The target is a DUF1653 domain-containing protein from bacteria, and the binder is a nanobody of 121 residues. All structures and rankings here come from computation on modelled interfaces; none has been tested by experiment.

Target sequence: MKINNELFLWGQYKHYKGHSCVVIGEAMHSETLEELVIYTHDGKLWCRPKKMFLENIEIDGKIIPRFQFIETKNHMPKGKANENLL

Starting design: QVQLQESGGGLVQAGGSLRLSCAASGRTSSIILMGWFRQAPGTEREFVAAIIRQIGGQYYADSVKGRFTISIDKAKNTVYLQMNSLKPEDTAVYYCAALEINRKDGDYFYWGQGTQVTVSS

Structure prediction before any mutation:
Amino acid sequence: MKINNELFLWGQYKHYKGHSCVVIGEAMHSETLEELVIYTHDGKLWCRPKKMFLENIEIDGKIIPRFQFIETKNHMPKGKANENLL
Amino acid sequence: QVQLQESGGGLVQAGGSLRLSCAASGRTSSIILMGWFRQAPGTEREFVAAIIRQIGGQYYADSVKGRFTISIDKAKNTVYLQMNSLKPEDTAVYYCAALEINRKDGDYFYWGQGTQVTVSS
Repeated sequence: MKINNELFLWGQYKHYKGHSCVVIGEAMHSETLEELVIYTHDGKLWCRPKKMFLENIEIDGKIIPRFQFIETKNHMPKGKANENLL
Repeated sequence: QVQLQESGGGLVQAGGSLRLSCAASGRTSSIILMGWFRQAPGTEREFVAAIIRQIGGQYYADSVKGRFTISIDKAKNTVYLQMNSLKPEDTAVYYCAALEINRKDGDYFYWGQGTQVTVSS
């Protein structure tokens, strides 16, 4: 399986716990200078370190991405952003 | 719900400029992000620029940075894309896009119908 290390602005991602989100931007943490990803979840905006967003984690003995990019044919999501397009 | 209407496309010589507009109408209060994508024949649609509606934070694809400027008139719910120093590779259909967040119904993407930009050498 090819791991996508690119962050796609407006991209839909699936969290390993099953919920989907949309990446809307990046920011710099003003104190630590870490790069942060800004994304949607549960009607709010959230952030986390970009490194953590893009990393793999281990669940039940499997190595999976923390956030899996949801590819579409056109890279233009339609309808509800949280729907699984795959 | 939300409708997006693009305008401002056309034919322009390389080195020239165009200004695209995208007017949003309907229930716009929960839109947090507006922006532009483009698609040339035989390619996938690609991100161009986006602006966070409330605070004006701007994002650009590397291929347009320094040449394109996104801006917003919040009173008119209209986002603009000023395209300067245009190149033939900027030729594409440009689509306006908006992202609405909503705790109750989830997030929504809205798309315009597109406007053609053609840059001749």

Residues are numbered sequentially along each chain. The site on the target is a strand surface with loops around it. Trp10, Val22, Ile24, Ile38 and Leu45 offer greasy surface, with Met1 and Leu9 close by. Thr40, His41, Asp42 and Lys44 add polar and charged groups, and a loop from Asn74 to Ala81 forms another edge. In the starting model, the binder's CDR3 supplies many of the contacts: Leu99 and Phe109 both meet Trp10 and Val22, Arg103 forms a salt bridge with Asp42, and Asp107 hydrogen-bonds to Thr40. From CDR1, Leu33 covers Trp10 and Ile24; from CDR2, Tyr59 reaches Leu9, Gly25 and Glu26.

Variant 1

What happens when the starting design takes G57A/I101V/N102L? In CDR3, Ile101 rests against the target's Thr40 and Gly43, while Asn102 only grazes Gly43. Gly57, in CDR2, has no steady contact.

Prediction: The variant ranks about level with the starting design, which remains the best design so far. Val101 keeps Gly43 but loses Thr40, perhaps because valine is shorter than isoleucine. Leu102 still only grazes Gly43, and Ala57 touches nothing steadily.

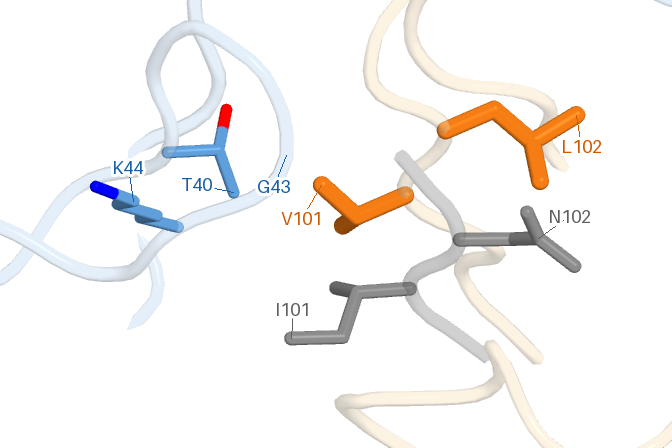
Close-up of I101V and N102L near target residues Thr40, Gly43 and Lys44, with the old side chains gray, the new ones orange and the target blue. Only one of the repeated predictions is pictured each time, with dashes for its possible hydrogen bonds; some don't hold up in repeat predictions, and the text doesn't count them.

Variant 2

Now the starting design takes I31V/L33S/N102L/G106N. Leu33 lies against Trp10 and Ile24, Asn102 grazes Gly43, Gly106 grazes Lys80, and Ile31 has no steady contact. Does giving up a greasy residue at 33 cost anything?

Prediction: This variant ranks higher and becomes the best design so far. Ser33 loses Ile24 but stays against Trp10 and hydrogen-bonds to it, which a polar side chain makes possible and may be part of the gain. The pose also shifts: the backbones of Leu102 and Gly43 now pair, Lys104 bonds to Asp42 through its backbone, and Asp105 hydrogen-bonds to His41. Contact between Tyr95 and Met76 is lost. With four mutations together, none can be credited alone.

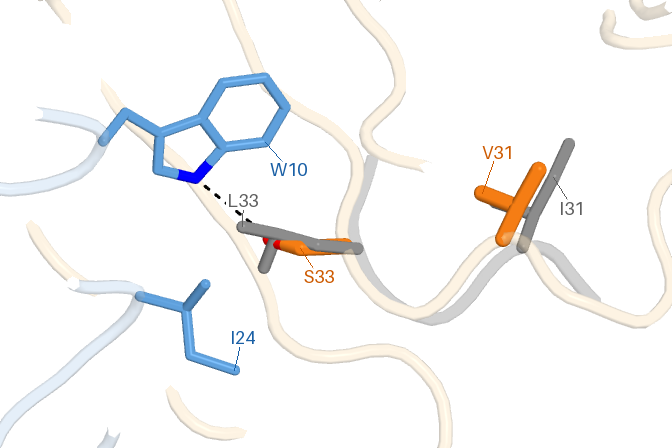
Close-up of L33S and I31V beside target residues Trp10 and Ile24.

Variant 3

Are larger aromatic side chains an improvement? The mutations are Y59W/L99F. Tyr59 touches Leu9, Gly25 and Glu26 and hydrogen-bonds to the backbone of Glu26; Leu99 sits on Trp10 and Val22.

Prediction: It ranks lower, so the best design so far stands. The new residues actually touch more: Trp59 adds Ile38, and Phe99 adds Ile24 and Thr40. But the pose shifts, and Ser33 loses its hydrogen bond to Trp10 while Asp105 no longer lies against His41. The extra bulk may be gained at the expense of those polar contacts.

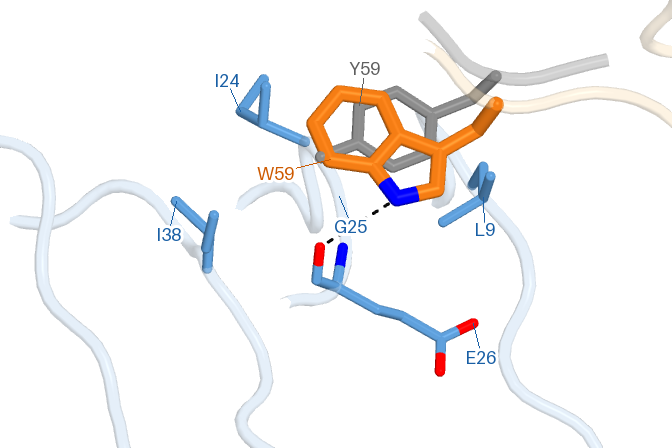
Close-up of Y59W among target residues Leu9, Ile24, Gly25, Glu26 and Ile38.

Variant 4

I32A/Q54S/I101V trims three side chains. Ile32, in CDR1, covers Ile24 and Leu45, and Ile101 now touches Thr40, Gly43 and Lys44. Gln54, in CDR2, has no steady contact. Where does the variant rank?

Prediction: Higher, and it is carried forward as the best design so far. Ala32 and Ser54 only brush Leu45, and Val101 keeps Thr40 and Gly43 but not Lys44. Elsewhere, Ile52 gains contact with Ile38. On balance the contacts do not explain the gain, and the three mutations cannot be separated.

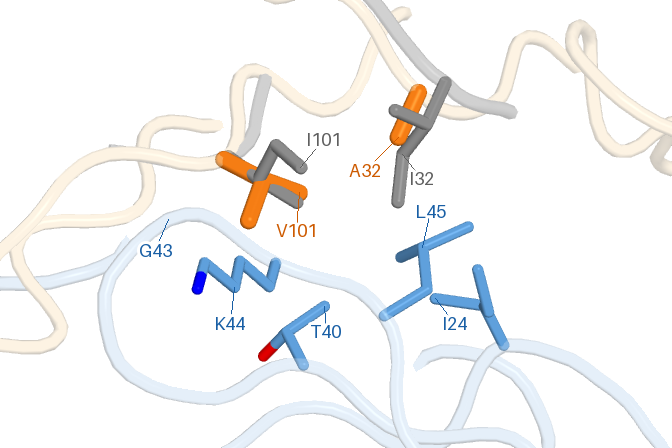
Close-up of I101V and I32A near target residues Ile24, Thr40, Gly43, Lys44 and Leu45.

Variant 5

Consider A50T/L99D/D105I. Ala50 touches Trp10, and Leu99 covers Trp10 and Val22. Asp105 hydrogen-bonds to His41 and to the backbone of Asp42. Can the interface absorb all three mutations?

Prediction: The variant ranks far lower and is not kept. The model no longer places the binder reliably, so there are no new contacts to read. A likely contributor is the negative charge of Asp99 where a greasy residue had faced Trp10 and Val22, though the other two mutations may share the blame.

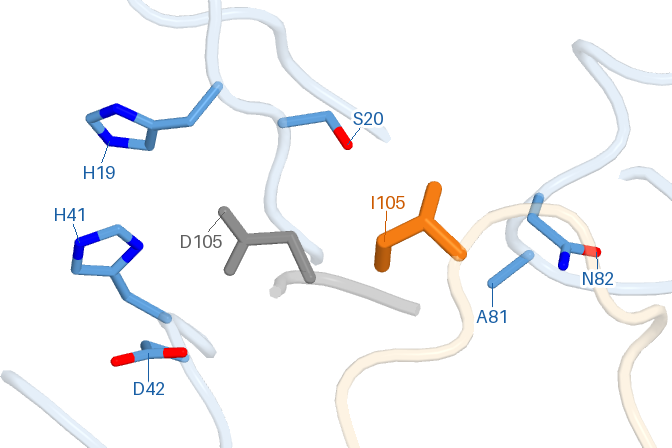
Close-up of D105I, laid onto the earlier design's pose, near target residues His19, Ser20, His41, Asp42, Ala81 and Asn82.

Variant 6

How much rests on the neighbors Asp107 and Tyr108? The variant is D107A/Y108H. Asp107 touches Val22, hydrogen-bonds to Thr40 and pairs backbone to backbone with Ala81; Tyr108 lies against Lys80.

Prediction: It ranks lower, and the best design so far is unchanged. Ala107 only grazes Val22 and makes neither hydrogen bond, His108 only grazes Lys80, and Phe109 loses Val22 as the pose shifts. Alanine has no polar side chain to offer Thr40, which probably accounts for some of the drop.

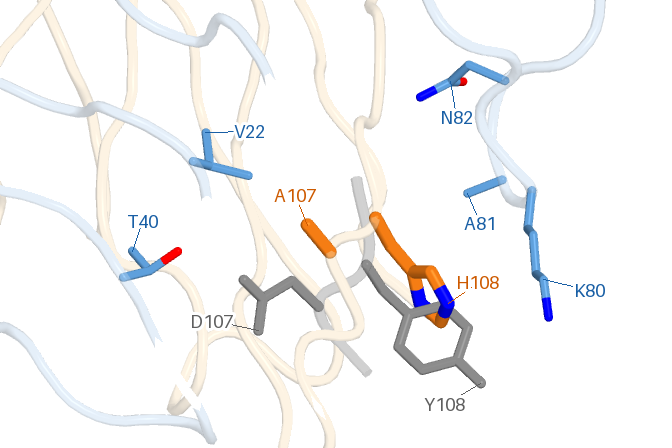
Close-up of D107A and Y108H near target residues Val22, Thr40, Lys80, Ala81 and Asn82.

Variant 7

The mutations A98L/L99Q/F109L all fall in CDR3. Ala98 just reaches Trp10, Leu99 covers Trp10 and Val22, and Phe109 touches Trp10, Gln12, Val22 and Ala81. Does the binding mode survive?

Prediction: Apparently not. The variant ranks far lower, and the modelled placement is too uncertain to list contacts. Glutamine is polar where leucine met a greasy surface, which may contribute, but the result belongs to all three mutations.

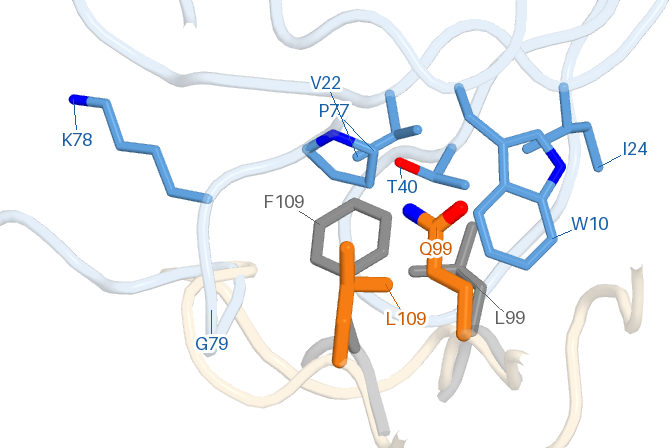
Close-up of F109L and L99Q, laid onto the earlier design's pose, near target residues Trp10, Val22, Ile24, Thr40, Pro77, Lys78 and Gly79.

Variant 8

With Y108W/F109P, one aromatic residue grows and the next one disappears. Tyr108 starts on Lys80, and Phe109 on Trp10, Gln12, Val22 and Ala81. Do the two changes offset each other?

Prediction: No; the variant ranks far lower and is dropped. Trp108 reaches Glu71, Lys73, His75 and Pro77, yet Pro109 keeps only Trp10 from the old set and adds Lys73. The pose shifts, and Ala50 loses Trp10. Proline has no aromatic ring to replace phenylalanine's, a plausible part of the loss.

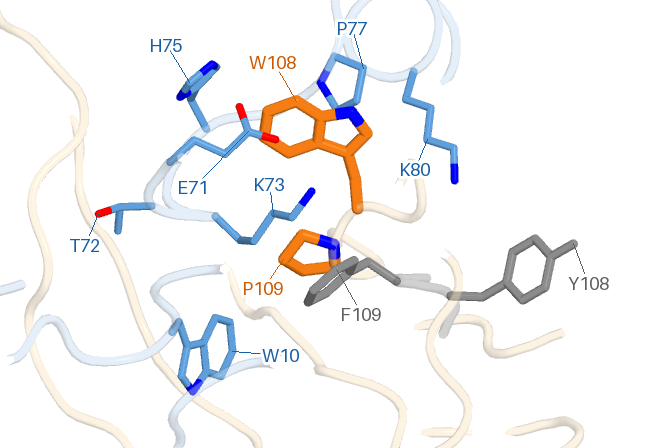
Close-up of F109P and Y108W near target residues Trp10, Glu71, Thr72, Lys73, His75, Pro77 and Lys80.

Variant 9

What do G35P/Y108L/F109L do together? Gly35, at the end of CDR1, just meets Trp10, while Tyr108 and Phe109 hold the same contacts as before.

Prediction: The ranking falls far lower, and the best design so far stays in place. Again the model gives no trustworthy placement. Leucine at 109 is greasy but not aromatic, which may matter; proline at 35 could be equally to blame.

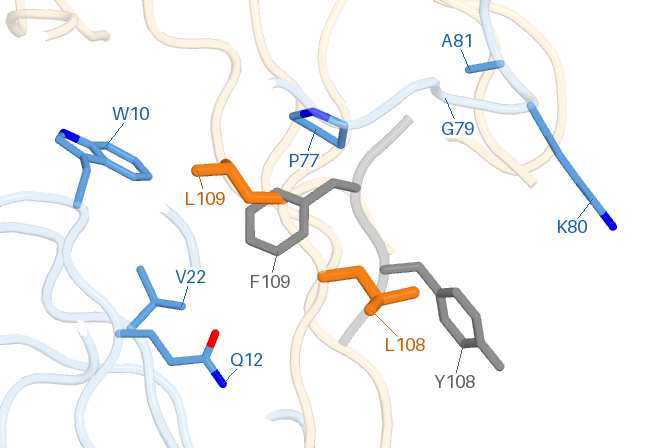
Close-up of F109L and Y108L near target residues Trp10, Gln12, Val22, Pro77, Gly79, Lys80 and Ala81.

Variant 10

Next comes S30N/Q58T/K104G. Neither Ser30 nor Gln58 has a steady contact, and Lys104 hydrogen-bonds to Asp42 through its backbone. Does losing the lysine side chain matter?

Prediction: Hardly, it seems: the variant ranks about the same and is not carried forward. Gly104 keeps the bond to Asp42, as might be expected when the backbone makes it. Asn30 and Thr58 gain no steady contact.

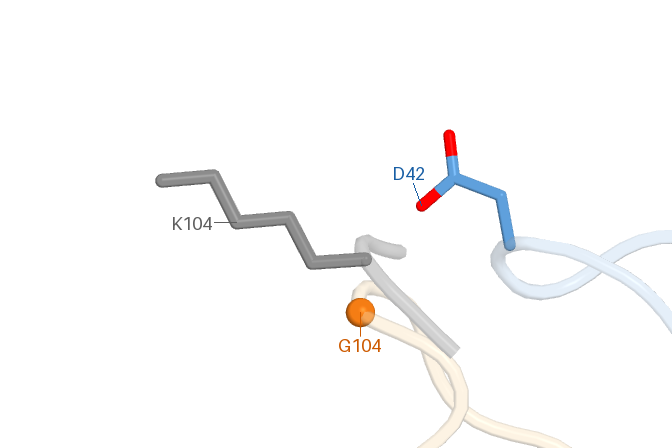
Close-up of K104G beside target residue Asp42.

Variant 11

S33D/Y59P/L102M alters three contact positions. Ser33 hydrogen-bonds to Trp10, Tyr59 holds Leu9, Gly25 and Glu26, and Leu102 pairs with the backbone of Gly43. What is the effect?

Prediction: The variant ranks far lower. Asp33 touches Trp10 without the hydrogen bond, Pro59 keeps only Leu9, and Met102 merely grazes Gly43. The pose shifts, with the bonds from Lys104 to Asp42 and from Asp107 to Thr40 also lost. Proline is smaller than tyrosine and has no hydroxyl, which fits the losses around Glu26.

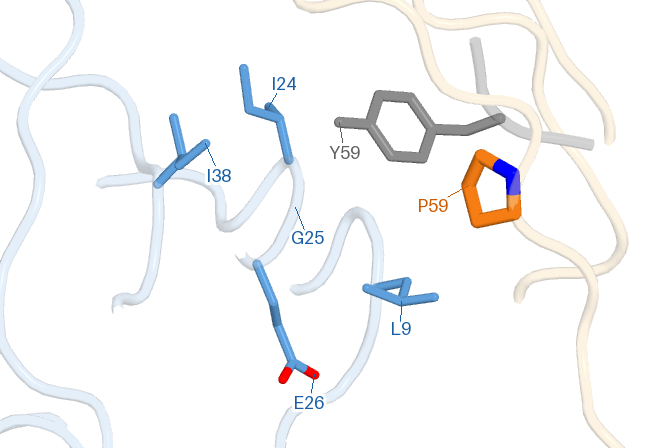
Close-up of Y59P near target residues Leu9, Ile24, Gly25, Glu26 and Ile38.

Variant 12

Could a greasy residue at 33 work in the newer background? The variant is S33V/Y108K, replacing Ser33, bonded to Trp10, and Tyr108, resting on Lys80.

Prediction: It ranks lower, and Ser33 stays. Val33 covers Trp10 and Ile24 but cannot hydrogen-bond through its side chain, a probable cost. Lys108 has no steady contact, and in the shifted pose Tyr59 loses Leu9 and Ile52 loses Ile38.

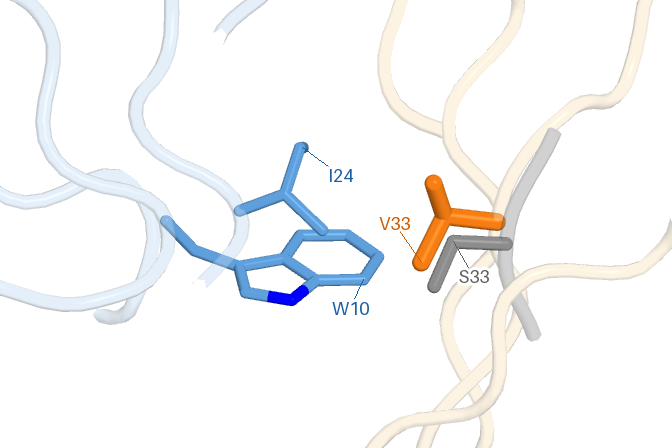
Close-up of S33V beside target residues Trp10 and Ile24.

Variant 13

For L99W/V101Q, Leu99 covers Trp10 and Val22, and Val101 touches Thr40 and Gly43. Are a larger residue and a polar one accepted here?

Prediction: The variant ranks far lower, with no dependable placement in the model. Tryptophan is much bulkier than leucine and may not fit, but V101Q could also be responsible.

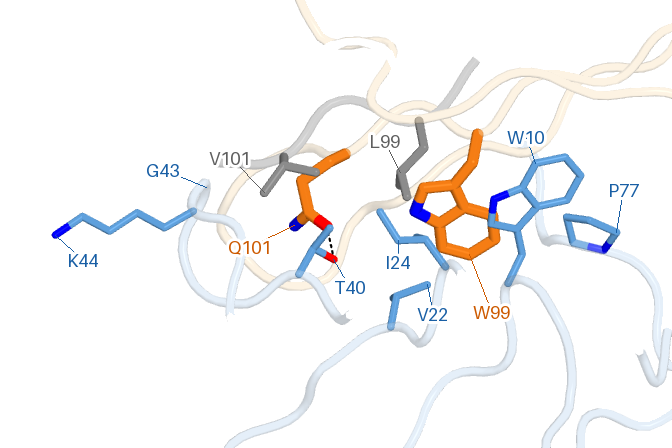
Close-up of L99W and V101Q near target residues Trp10, Val22, Ile24, Thr40, Gly43, Lys44 and Pro77.

Variant 14

S33E/I52R/Y108K brings in three charged residues. Ser33 bonds to Trp10, Ile52 lies on Ile24 and Ile38, and Tyr108 meets Lys80. How do the charges fare?

Prediction: The variant ranks lower. Glu33 keeps the hydrogen bond to Trp10 and adds Ile24, but Arg52 only skims Ile24 and Leu45, and Lys108 skims Asn82 and Leu86. Tyr59 also loses Glu26. A charged arginine is probably a poor match for the greasy patch under position 52.

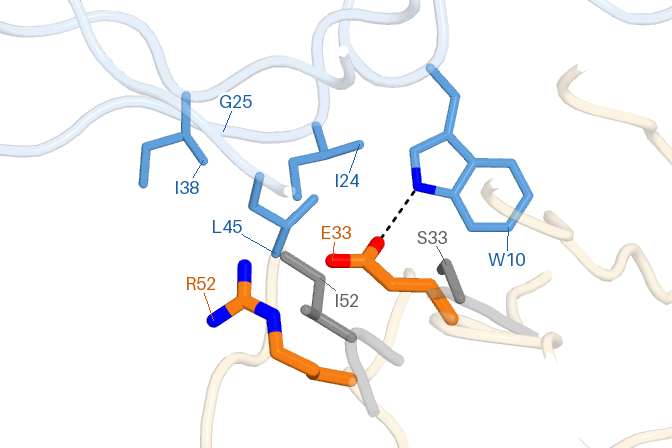
Close-up of I52R and S33E near target residues Trp10, Ile24, Gly25, Ile38 and Leu45.

Variant 15

S33I/I52S/Y108T puts a greasy residue at 33 and a small polar one at 52. The old residues have the contacts just described. Is this exchange any better?

Prediction: It ranks far lower. Ile33 covers Trp10 and Ile24 without the hydrogen bond, Ser52 only grazes Ile24, and Thr108 touches nothing steadily. Tyr59 loses Gly25 and Glu26 as the pose shifts. Serine is too small and polar to replace isoleucine's greasy contact, a likely factor.

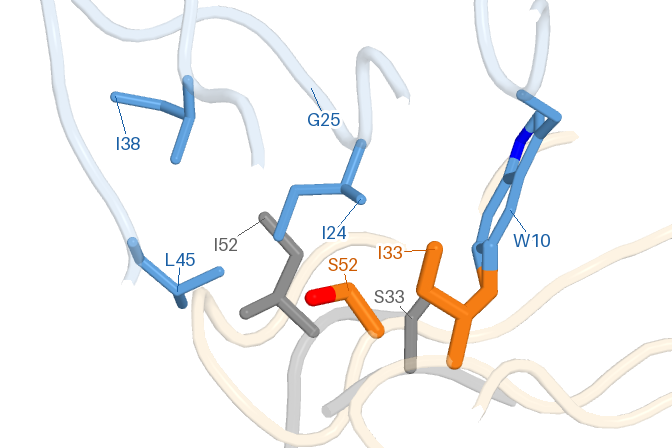
Close-up of I52S and S33I near target residues Trp10, Ile24, Gly25, Ile38 and Leu45.

Variant 16

Finally, G57A/K104G pairs two mutations already seen in separate variants. Gly57 has no steady contact, and Lys104 bonds to Asp42 through its backbone. What does the pair do?

Prediction: It ranks higher and becomes the best design so far. Gly104 keeps its backbone bond to Asp42, Ala57 still touches nothing steadily, and Phe47 gains Met1. These small changes do not really explain the improvement.

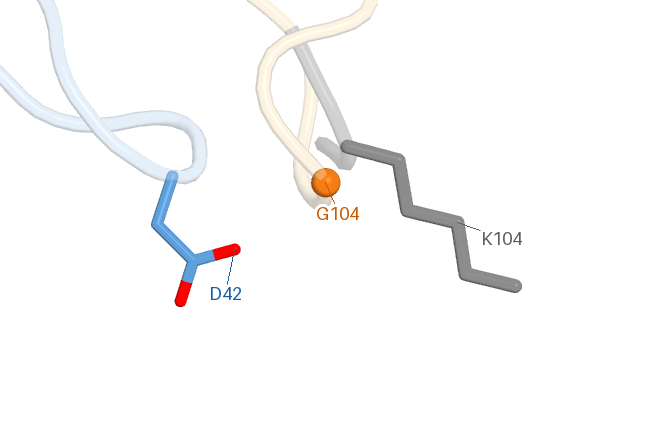
Close-up of K104G beside target residue Asp42.

This last variant is the overall best, and it ranks far higher than the starting design, though confidence in its modelled interface is only moderate.

Final design: QVQLQESGGGLVQAGGSLRLSCAASGRTSSVASMGWFRQAPGTEREFVAAIIRSIGAQYYADSVKGRFTISIDKAKNTVYLQMNSLKPEDTAVYYCAALEVLRGDNDYFYWGQGTQVTVSS

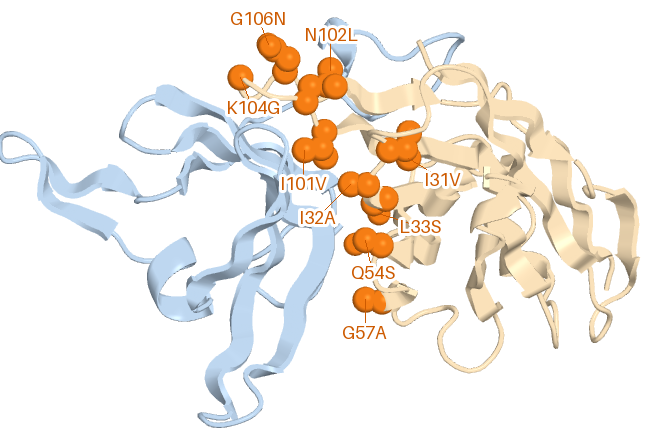
The whole final complex, with the target pale blue, the binder pale orange and the side chains that differ from the start shown as orange spheres.

What does this target want from a binder? The predictions favor a greasy, well-fitted core around Trp10, with polar contacts at its rim. Leu99 and Phe109 carry much of that core: every replacement tried at either position ranks lower, though always alongside other mutations. Ile52 suits Ile24 and Ile38, and neither arginine nor serine replaces it well. Position 101 accepts isoleucine or valine, while glutamine appears only in a variant that fails badly.

At the rim, position 33 favors serine, small and able to hydrogen-bond to Trp10; valine, isoleucine, aspartate and glutamate all appear in lower-ranking variants. Tyr59 is favored for reaching Leu9, Gly25 and Glu26, Asp105 for meeting His41 and Asp42, and Asp107 for bonding to Thr40. Tyr108 also seems worth keeping, but it never changes alone. Position 104 needs only its backbone to reach Asp42, so glycine serves.

The predictions advise against charge at 99 or 52, proline at 35, 59 or 109, and extra bulk at 99. Because mutations always arrive together, each of these lessons is a lead to test singly, not a settled rule.